# Reading a nanobody's interface with dodo, one swap at a time

The target is the putative peptidyl-prolyl cis-trans isomerase dodo.

Target sequence: MPDAEQLPDGWEKRTSRSTGMSYYLNMYTKESQWDQPTEPAKKAGGGSAGGGDAPDEVHCLHLLVKHKGSRRPSSWREANITRTKEEAQLLLEVYRNKIVQQEATFDELARSYSDCSSAKRGGDLGKFGRGQMQAAFEDAAFKLNVNQLSGIVDSDSGLHIILRKA

Starting nanobody, numbered sequentially from its first residue: QVQLVESGGGLVQPGGSLRLSCVDSRSDFSHFYPNWYRQAPGKERELVAALTPGQRALYADSVKGRFTISRDNAKNTVYLQMRDLKPEDTAVYYCNLLDYRRGRLGPWGQGTQVTVSS

Here is the predicted structure of the unmutated complex.
Amino acid sequence: MPDAEQLPDGWEKRTSRSTGMSYYLNMYTKESQWDQPTEPAKKAGGGSAGGGDAPDEVHCLHLLVKHKGSRRPSSWREANITRTKEEAQLLLEVYRNKIVQQEATFDELARSYSDCSSAKRGGDLGKFGRGQMQAAFEDAAFKLNVNQLSGIVDSDSGLHIILRKA
Amino acid sequence: QVQLVESGGGLVQPGGSLRLSCVDSRSDFSHFYPNWYRQAPGKERELVAALTPGQRALYADSVKGRFTISRDNAKNTVYLQMRDLKPEDTAVYYCNLLDYRRGRLGPWGQGTQVTVSS
């Protein structure tokens, strides 16, 4: 069977040496998934109009799940975050699935489960331009269409899902 | 009292098979996403298999193709079917349930020993 070296264009396999779990990174969007991809990585969601013309500012919500490898592994929910990065990704897959299935709203889940202080605002980060957020977060956010929900985005703060409002 | 009870371990020769079981006594089993971990002597506990939404399963590279995780919600039971066992699979195996509402695992049980030796 093909191994990670046979991935479709635009994907990169990453493996945690401490846990042995692998995941797959979309090199265009910086989103990751557990399942081995079978199609080339989708580029940013800029569709027909969004080629090279990114907006100057975006308005996004986010839900952050930190893990023991996060830059600051603590939050308003938990003084000492011990979950692994793999567990954080599993949690975000659950939360994302609930949003997609309309079992909960992004706002509800962010208020309850986000490790960011923006949780009290439903994950609302307000408007921001380039150069204001961590690079991986910025890259993912600016590639979303309005009302688009991201996959899982990995930054030094932890793992995120992002919803672009404007 | 909530307890995870792992069973099904034992001594097996290389190439053999075992089926591990994990029973949770709680009535809200469906709110949890089950995982299997293992811990070899002198090593940290590592994730081996996990169920995710949509009845999908994830596996460590070292066991992919050989191990299968499944669940039976009617019996509050999680299974780990292990085939083609190798000496490096020797470890204590633990199940745990990821509680998405709390964002963490529950307490660990005693685990079940798997020993792969000729």
């Amino acid at each position: 069977m093909p191994d990670a070296e046979q991935l479709p264009d635009g994907w990169e396999k990453r493996t945690s040496r401490s846990t042995g779990m692998s995941y797959y990174l979309n090199m265009y969007t910086k989103e990751s998934q557990w399942d081995q991809p079978t199609e080339p990585a989708k580029k940013a969601g800029g569709g027909s109009a969004g080629g090279g013309d990114a907006p100057d500012e975006v308005h996004c919500l986010h839900l952050l799940v930190k893990h023991k490898g996060s830059r600051r592994p603590s939050s308003w929910r938990e003084a000492n975050i011990t979950r692994t990065k793999e567990e954080a990704q599993l949690l975000l897959e659950v939360y994302r699935n609930k949003i997609v299935q309309q079992e909960a709203t992004f706002d509800e889940l962010a208020r309850s489960y986000s490790d960011c202080s923006s949780a009290k605002r439903g994950g609302d980060l307000g408007k921001f331009g380039r150069g204001q957020m961590q690079a991986a977060f910025e890259d993912a956010a600016f590639k979303l269409n309005v009302n688009q929900l991201s996959g899982i985005v990995d930054s030094d703060s932890g793992l995120h899902i992002i919803l672009r409002k404007a | 009292q909530v307890q995870l009870v792992e069973s099904g371990g034992g001594l097996v020769q290389p190439g053999g098979s075992l089926r591990l079981s994990c029973v949770d006594s709680r009535s809200d089993f469906s709110h949890f996403y089950p995982n299997w971990y293992r811990q070899a002597p002198g090593k940290e506990r590592e994730l081996v298999a996990a169920l995710t939404p949509g009845q999908r399963a994830l596996y460590a590279d070292s066991v992919k193709g050989r191990f299968t995780i499944s669940r039976d919600n009617a019996k509050n039971t999680v299974y780990l079917q292990m085939r083609d066992l190798k000496p490096e699979d020797t470890a204590v195996y633990y199940c745990n349930l990821l509680d998405y509402r709390r964002g963490r695992l529950g307490p660990w049980g005693q685990g079940t020993q798997v020993t792969v030796s000729s």

Every structure and every binding outcome below comes from computational prediction, not from a laboratory measurement.

## 1. P to T at position 34

The first candidate replaces P34, in the binder's CDR1 loop, with T. It ranks better than the starting design, so T34 is carried forward.

Neither the old proline nor the new threonine has a steady contact with the target, so the predicted gain has to be indirect. The neighboring binder residue Y33 already packed against the target's V94. In the new model it also packs against L90, and its side chain hydrogen-bonds to the backbone of L90. The binder's Y37 now packs on E87 as well. Two contacts at the edge disappear: P53 with N97, and R56's packing on D35. Proline restricts the backbone around it, so removing it may let CDR1 settle more closely on the target, though this is an inference.

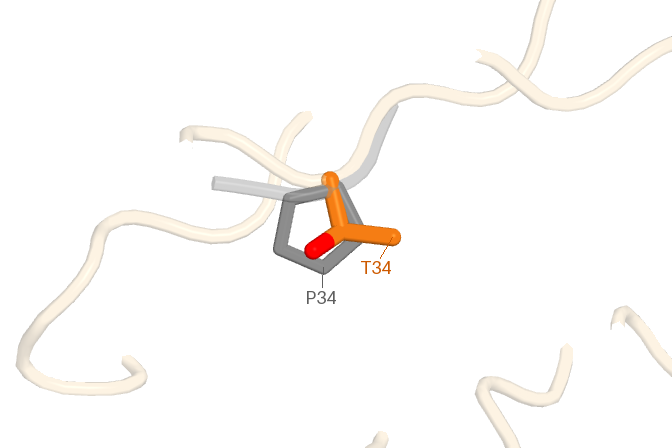
P34T, with the old binder laid onto the new pose; the old side chain is gray and the new one orange, and no target residue is close enough to be drawn. Dashes in these pictures mark polar contacts in a single prediction; the text goes by what most predictions agree on, which may be fewer bonds.

## 2. R to F at position 102

This swap puts F in place of R102, in the binder's CDR3. The candidate ranks far worse than the best design so far, and R102 stays.

In the best design so far, R102 only skirts the target's R77 and R83, two loop residues that carry the same positive charge. It is hardly an anchor, yet the model finds no placement for F102 that it can trust. With no reliable pose, there are no new contacts to compare. A bulky, rigid aromatic ring may simply suit this spot poorly, but the contacts do not settle the matter.

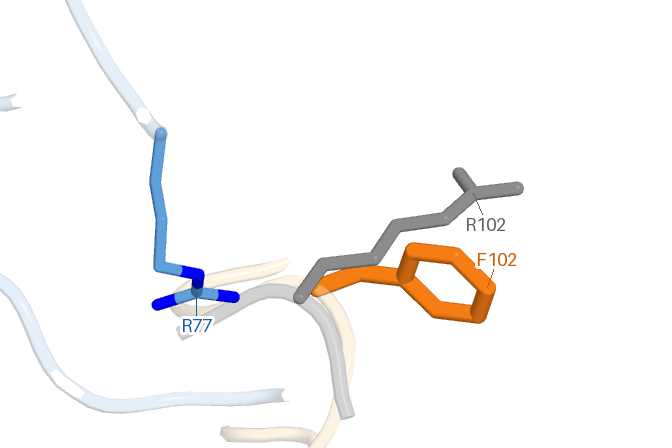
Close-up of R102F, with target residue R77 drawn.

## 3. L to F at position 58

Here L58, in the binder's CDR2, becomes F. The candidate ranks better than the best design so far, and F58 joins T34 in the design carried forward.

Before the swap, L58 sits near the target's helix residues L90 and E93 without making much of either. Afterward, F58 packs firmly on L90. Both side chains are hydrophobic, but phenylalanine is larger, and the likely reason for the predicted gain is that it covers more of the leucine's greasy surface.

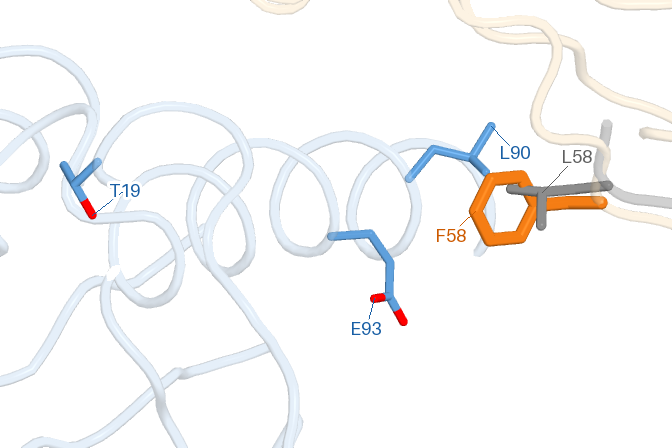
Close-up of L58F, with target residues T19, L90 and E93 drawn.

## 4. G to N at position 103

G103, in CDR3, is exchanged for N. The predicted effect is strongly negative: this candidate ranks far worse, and the glycine is kept.

The binder's G103 has no side chain to offer, but its backbone hydrogen-bonds to the target's R83. With asparagine there, the model no longer commits to a pose, so the fate of that bond cannot be read. One plausible explanation is crowding, since any side chain at this position needs room that glycine does not.

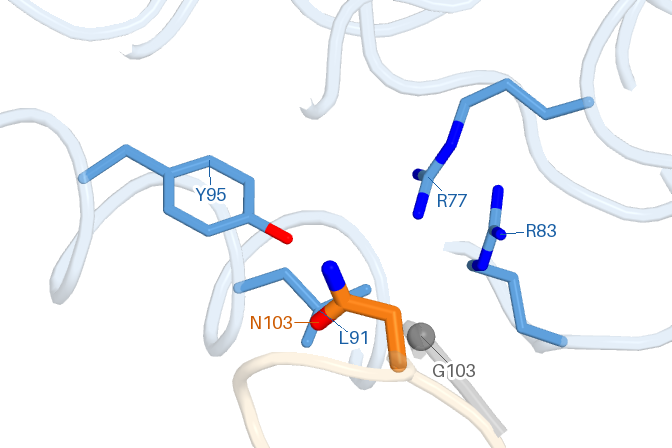
G103N, with the variant laid onto the earlier design's pose and target residues R77, R83, L91 and Y95 drawn.

## 5. L to M at position 105

The next candidate carries M instead of L105, near the end of CDR3. It falls far behind the best design so far, so L105 remains.

L105 packs on the target's E87, presumably against the carbon part of that side chain rather than its charge. Methionine is also hydrophobic and close in size, so a large predicted loss is not what simple chemistry would suggest. The model gives no dependable pose for M105, and the contacts offer no explanation. What the result does suggest is that this position is sensitive even to a modest change of shape.

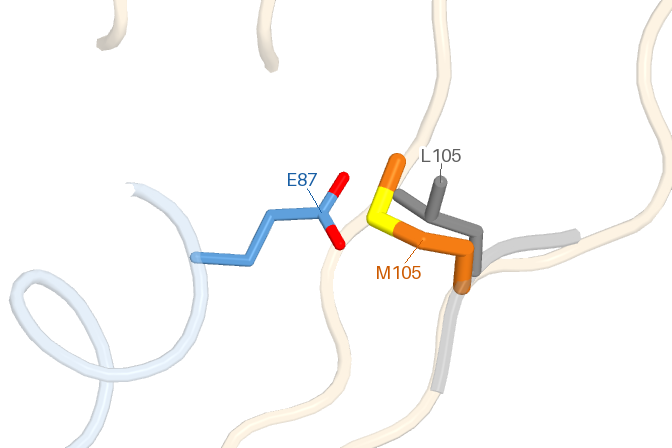
Close-up of L105M, with target residue E87 drawn.

## 6. L to I at position 98

L98, at the start of the CDR3 contacts, is changed to I. Predicted affinity decreases sharply, and the leucine is retained.

In the best design so far, L98 packs on three target residues along one helix: E87, L90 and L91. I98 keeps only L91. The whole pose shifts as well, and the backbone hydrogen bond from the binder's G103 to R83 is gone. Leucine and isoleucine are equally greasy and contain the same atoms, so the difference probably lies in shape: isoleucine branches closer to the backbone and seems unable to fill the same space.

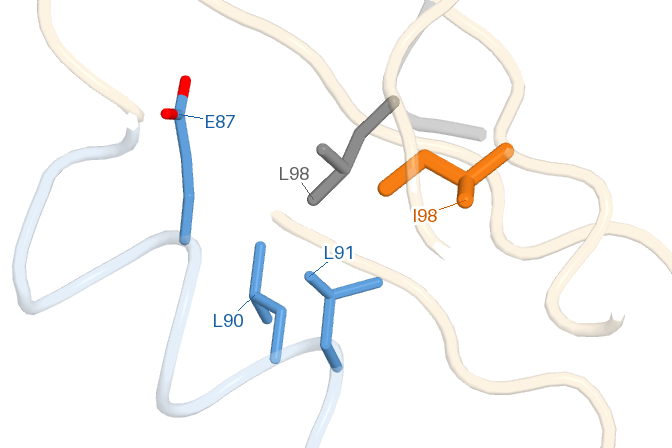
Close-up of L98I, with target residues E87, L90 and L91 drawn.

## 7. R to M at position 102

Position 102 comes up again, this time with M replacing R. The candidate ranks level with the best design so far, and R102 is kept.

The arginine has only glancing contact with the target's R77 and R83. The methionine is much the same, brushing those two residues and E78. Trading a charged side chain for an uncharged one makes little predicted difference, which fits a position that contributes little directly. Both side chains are long and flexible, and that may be why both are tolerated where phenylalanine is not.

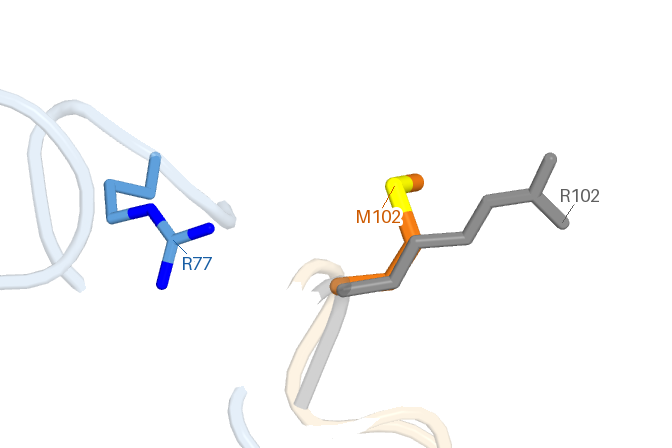
Close-up of R102M, with target residue R77 drawn.

## 8. Y to F at position 33

This swap turns Y33, in CDR1, into F, which removes a single hydroxyl group. The candidate ranks far worse, so the tyrosine stays.

Y33 packs on the target's L90 and V94, and its side chain also hydrogen-bonds to the backbone of L90. F33 keeps the packing but cannot make the bond. Other parts of the binder move too: L47 now packs on L90, Y100 packs on Y113, and R104 forms a salt bridge with E87, while G103's backbone bond to R83 is lost. The missing hydroxyl may account for part of the drop, but the new contacts elsewhere do not make up for it, and the size of the loss is not fully explained.

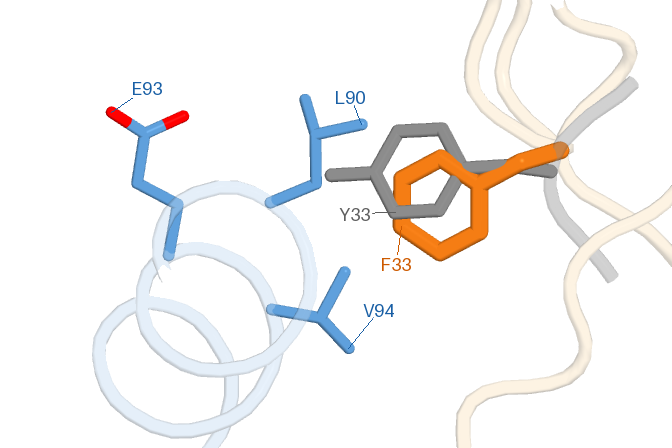
Close-up of Y33F, with target residues L90, E93 and V94 drawn.

## 9. Y to D at position 100, with R to Y at position 102

Two CDR3 swaps arrive together: Y100 becomes D and R102 becomes Y. The pair ranks far worse than the best design so far, and neither is kept.

Y100 packs on the target's V94 and K98, and its backbone hydrogen-bonds to Y95. R102, as before, has only light contact with R77 and R83. Neither new residue is placed with confidence. Aspartate is small and charged, so it is poorly suited to replace a tyrosine's packing on V94, even with the positive K98 nearby. Still, the swaps were made together, and this candidate cannot show how much each one costs.

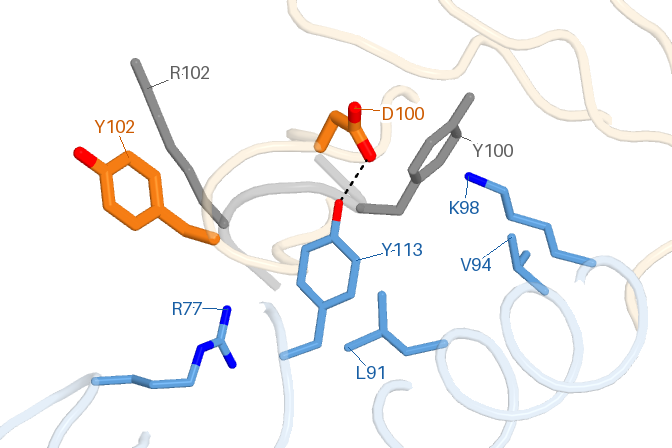
Close-up of Y100D and R102Y, with target residues R77, L91, V94, K98 and Y113 drawn.

## 10. Y to Q at position 33

Back in CDR1, Y33 is replaced by Q. The predicted loss is again large, and Y33 is retained.

The tyrosine combines packing on the target's L90 and V94 with a side-chain hydrogen bond to L90's backbone. Glutamine can form hydrogen bonds, but it is polar and has no ring to lay against two hydrophobic residues. That mismatch is the likely problem, though the model offers no reliable pose in which to check it.

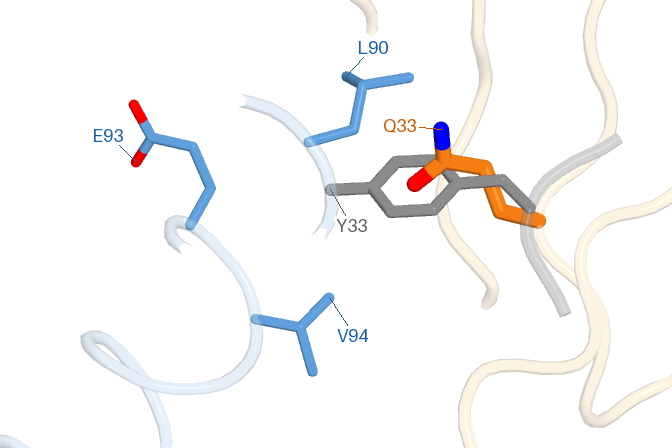
Y33Q, with the variant laid onto the earlier design's pose and target residues L90, E93 and V94 drawn.

## 11. Y to N at position 100

Position 100 is now changed alone, from Y to N. This candidate also ranks far worse, leaving Y100 in place.

Because nothing else changes, the loss belongs to this swap. Y100 packs on the target's V94 and K98 while its backbone bonds to Y95. Asparagine is short and polar, so it probably cannot replace the broad surface of the tyrosine ring. Its pose is too uncertain to show whether the backbone bond survives.

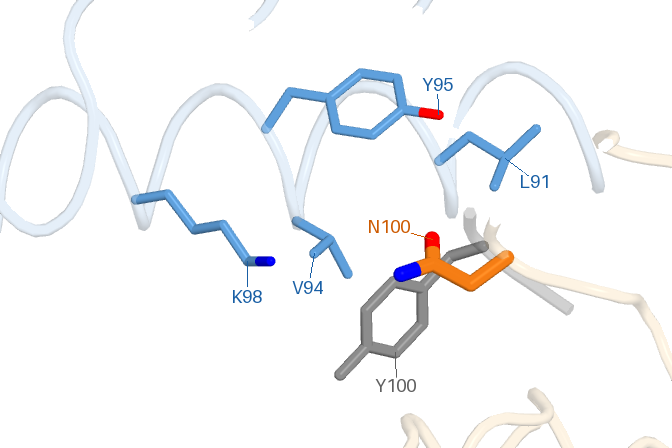
Close-up of Y100N, with target residues L91, V94, Y95 and K98 drawn.

## 12. G to R at position 103, with L to Q at position 105

Another CDR3 pair: G103 becomes R and L105 becomes Q. Together they rank far worse, and both original residues stay.

The new arginine is busy. R103 packs on the target's R77 and L91, forms salt bridges with E78 and D115, bonds through its side chain to the backbone of Y113, and keeps the backbone bond to R83. Yet it also brings its positive charge close to R77 and R83. Q105, meanwhile, has only a loose touch on E87, where L105 packed. The pose shifts, and the binder's R101 loses its backbone hydrogen bond to R77. Like-charge repulsion may contribute, but the two swaps cannot be separated. A longer tally of contacts does not guarantee stronger predicted binding.

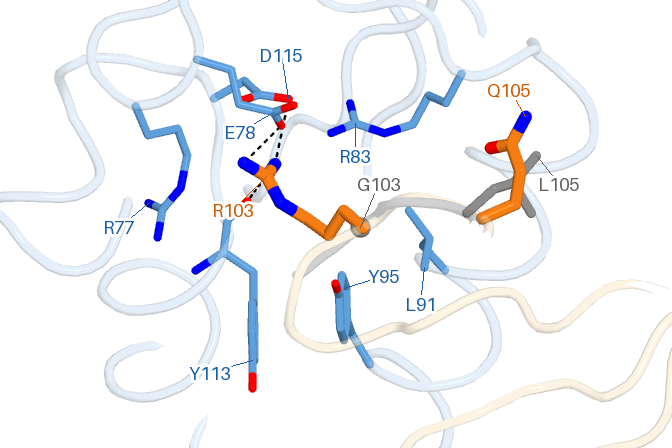
Close-up of G103R and L105Q, with target residues R77, E78, R83, L91, Y95, Y113 and D115 drawn.

## 13. R to E at position 104

R104, also in CDR3, is swapped for E, reversing its charge. The candidate ranks worse, and the arginine is kept.

R104 lies near the target's E78 without gripping it. E104 occupies the same neighborhood, but now two negative charges face each other. Repulsion is the natural inference, and it would explain why even a lightly used position is not free to take any charge.

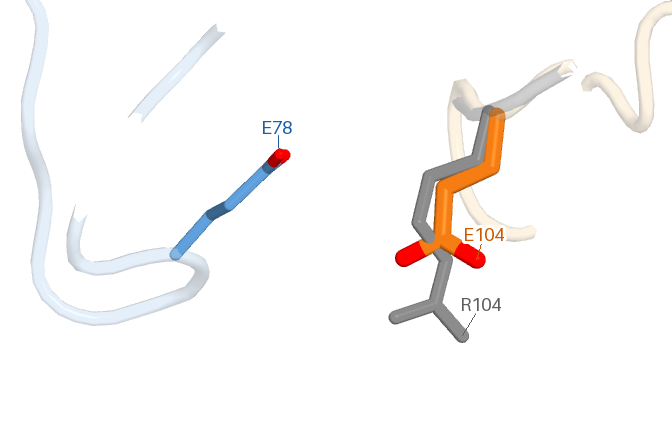
Close-up of R104E, with target residue E78 drawn.

## 14. L to D at position 105

This candidate puts D at position 105 in place of L. Its predicted affinity decreases by a wide margin, so L105 holds its place.

The leucine's packing partner on the target is E87, which is negatively charged. Aspartate gives up the greasy surface and adds a second negative charge beside the first, a likely double penalty. No trustworthy pose emerges to show where D105 would go.

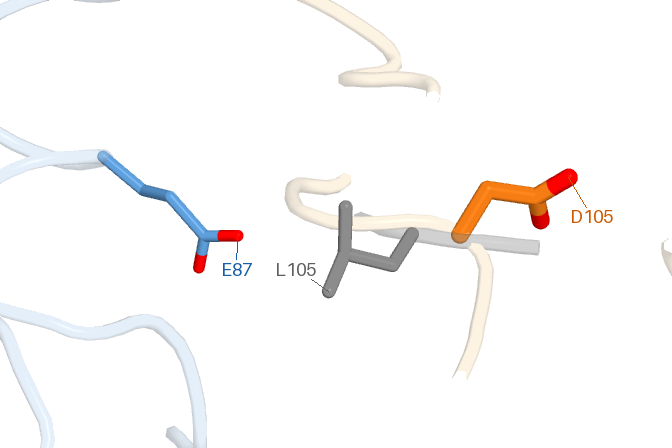
Close-up of L105D, with target residue E87 drawn.

## 15. Y to L at position 33, with Y to W at position 100

Two distant loops change at once: in CDR1, Y33 becomes L, and in CDR3, Y100 becomes W. The pair ranks better than the best design so far, and both swaps are carried forward with T34 and F58.

L33 still packs on the target's L90 and V94, but the side-chain hydrogen bond to L90's backbone is gone. W100 keeps the packing on V94 and K98 and the backbone bond to Y95, and adds packing on Y113. The binder's T52 also comes to rest on V94. Tryptophan's larger aromatic surface is a plausible source of the predicted gain, but the pair was not split, so the share owed to each swap is unknown.

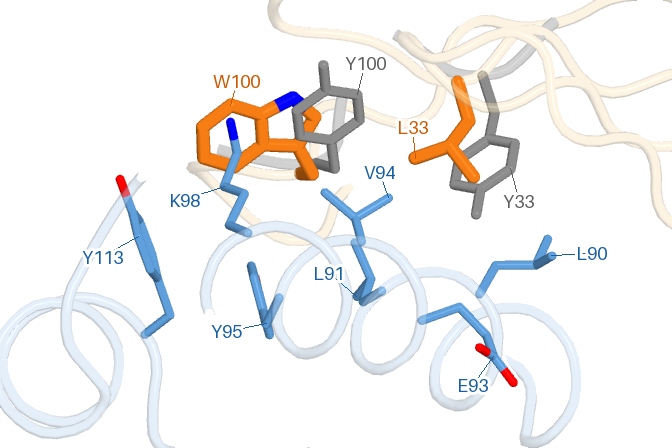
Close-up of Y33L and Y100W, with target residues L90, L91, E93, V94, Y95, K98 and Y113 drawn.

## 16. D to S at position 99

Finally, D99 in CDR3 is changed to S. The candidate is predicted to bind about as well as the best design so far, and D99 is kept.

Both the aspartate and the serine make only slight contact with the target's L91. Removing a charge here changes little, as might be expected of a side chain with no strong partner.

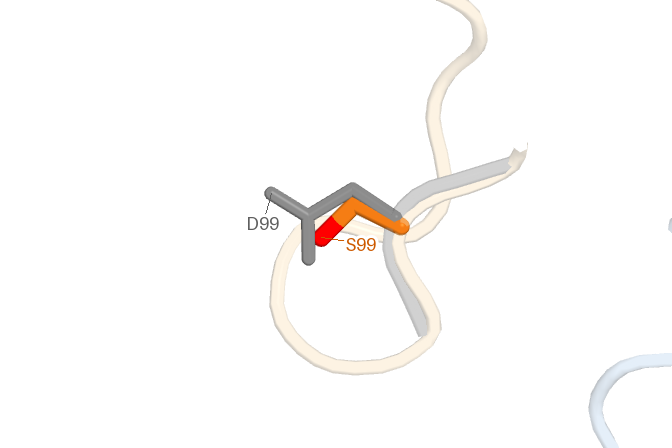
D99S, with the old binder laid onto the new pose and no target residue close enough to be drawn.

## The final design

The overall best is the design from trial 15, which carries Y33L, P34T, L58F and Y100W. It is predicted to rank far better than the starting nanobody, and its modelled interface is confident.

Final sequence: QVQLVESGGGLVQPGGSLRLSCVDSRSDFSHFLTNWYRQAPGKERELVAALTPGQRAFYADSVKGRFTISRDNAKNTVYLQMRDLKPEDTAVYYCNLLDWRRGRLGPWGQGTQVTVSS

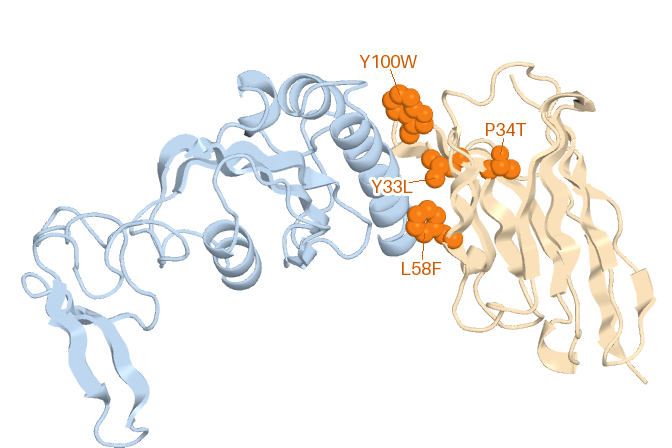
The whole final complex, with the target in pale blue, the binder in pale orange, and the side chains that differ from the start shown as orange spheres.

## What this target wants from a binder

The predictions favor a binder that lays hydrophobic side chains along the target helix containing E87, L90, L91 and V94. CDR3 carries much of that work. At position 98 they favor leucine, with isoleucine a poor substitute. At position 105 they again favor leucine: methionine and aspartate each rank far worse alone, and glutamine fails in a pair. At position 100 they favor a large aromatic. Tyrosine serves well, tryptophan appears in the best design, and asparagine is a clear loss.

CDR2 helps from the side, where phenylalanine at position 58 is preferred to leucine for packing on L90. Position 33 calls for more caution. Leucine works there alongside W100, but phenylalanine and glutamine fail beside Y100, so being hydrophobic is not enough by itself, and leucine has not been tried alone. At position 34, threonine is favored over proline despite touching nothing.

Glycine is the safest choice at position 103, where the backbone bonds to R83; asparagine fails alone and arginine fails in a pair. Near E78, the predictions favor avoiding a negative charge at position 104. Positions 99 and 102 look more forgiving, since serine and methionine respectively change little, but phenylalanine at 102 is a reminder that light contact does not mean unlimited freedom.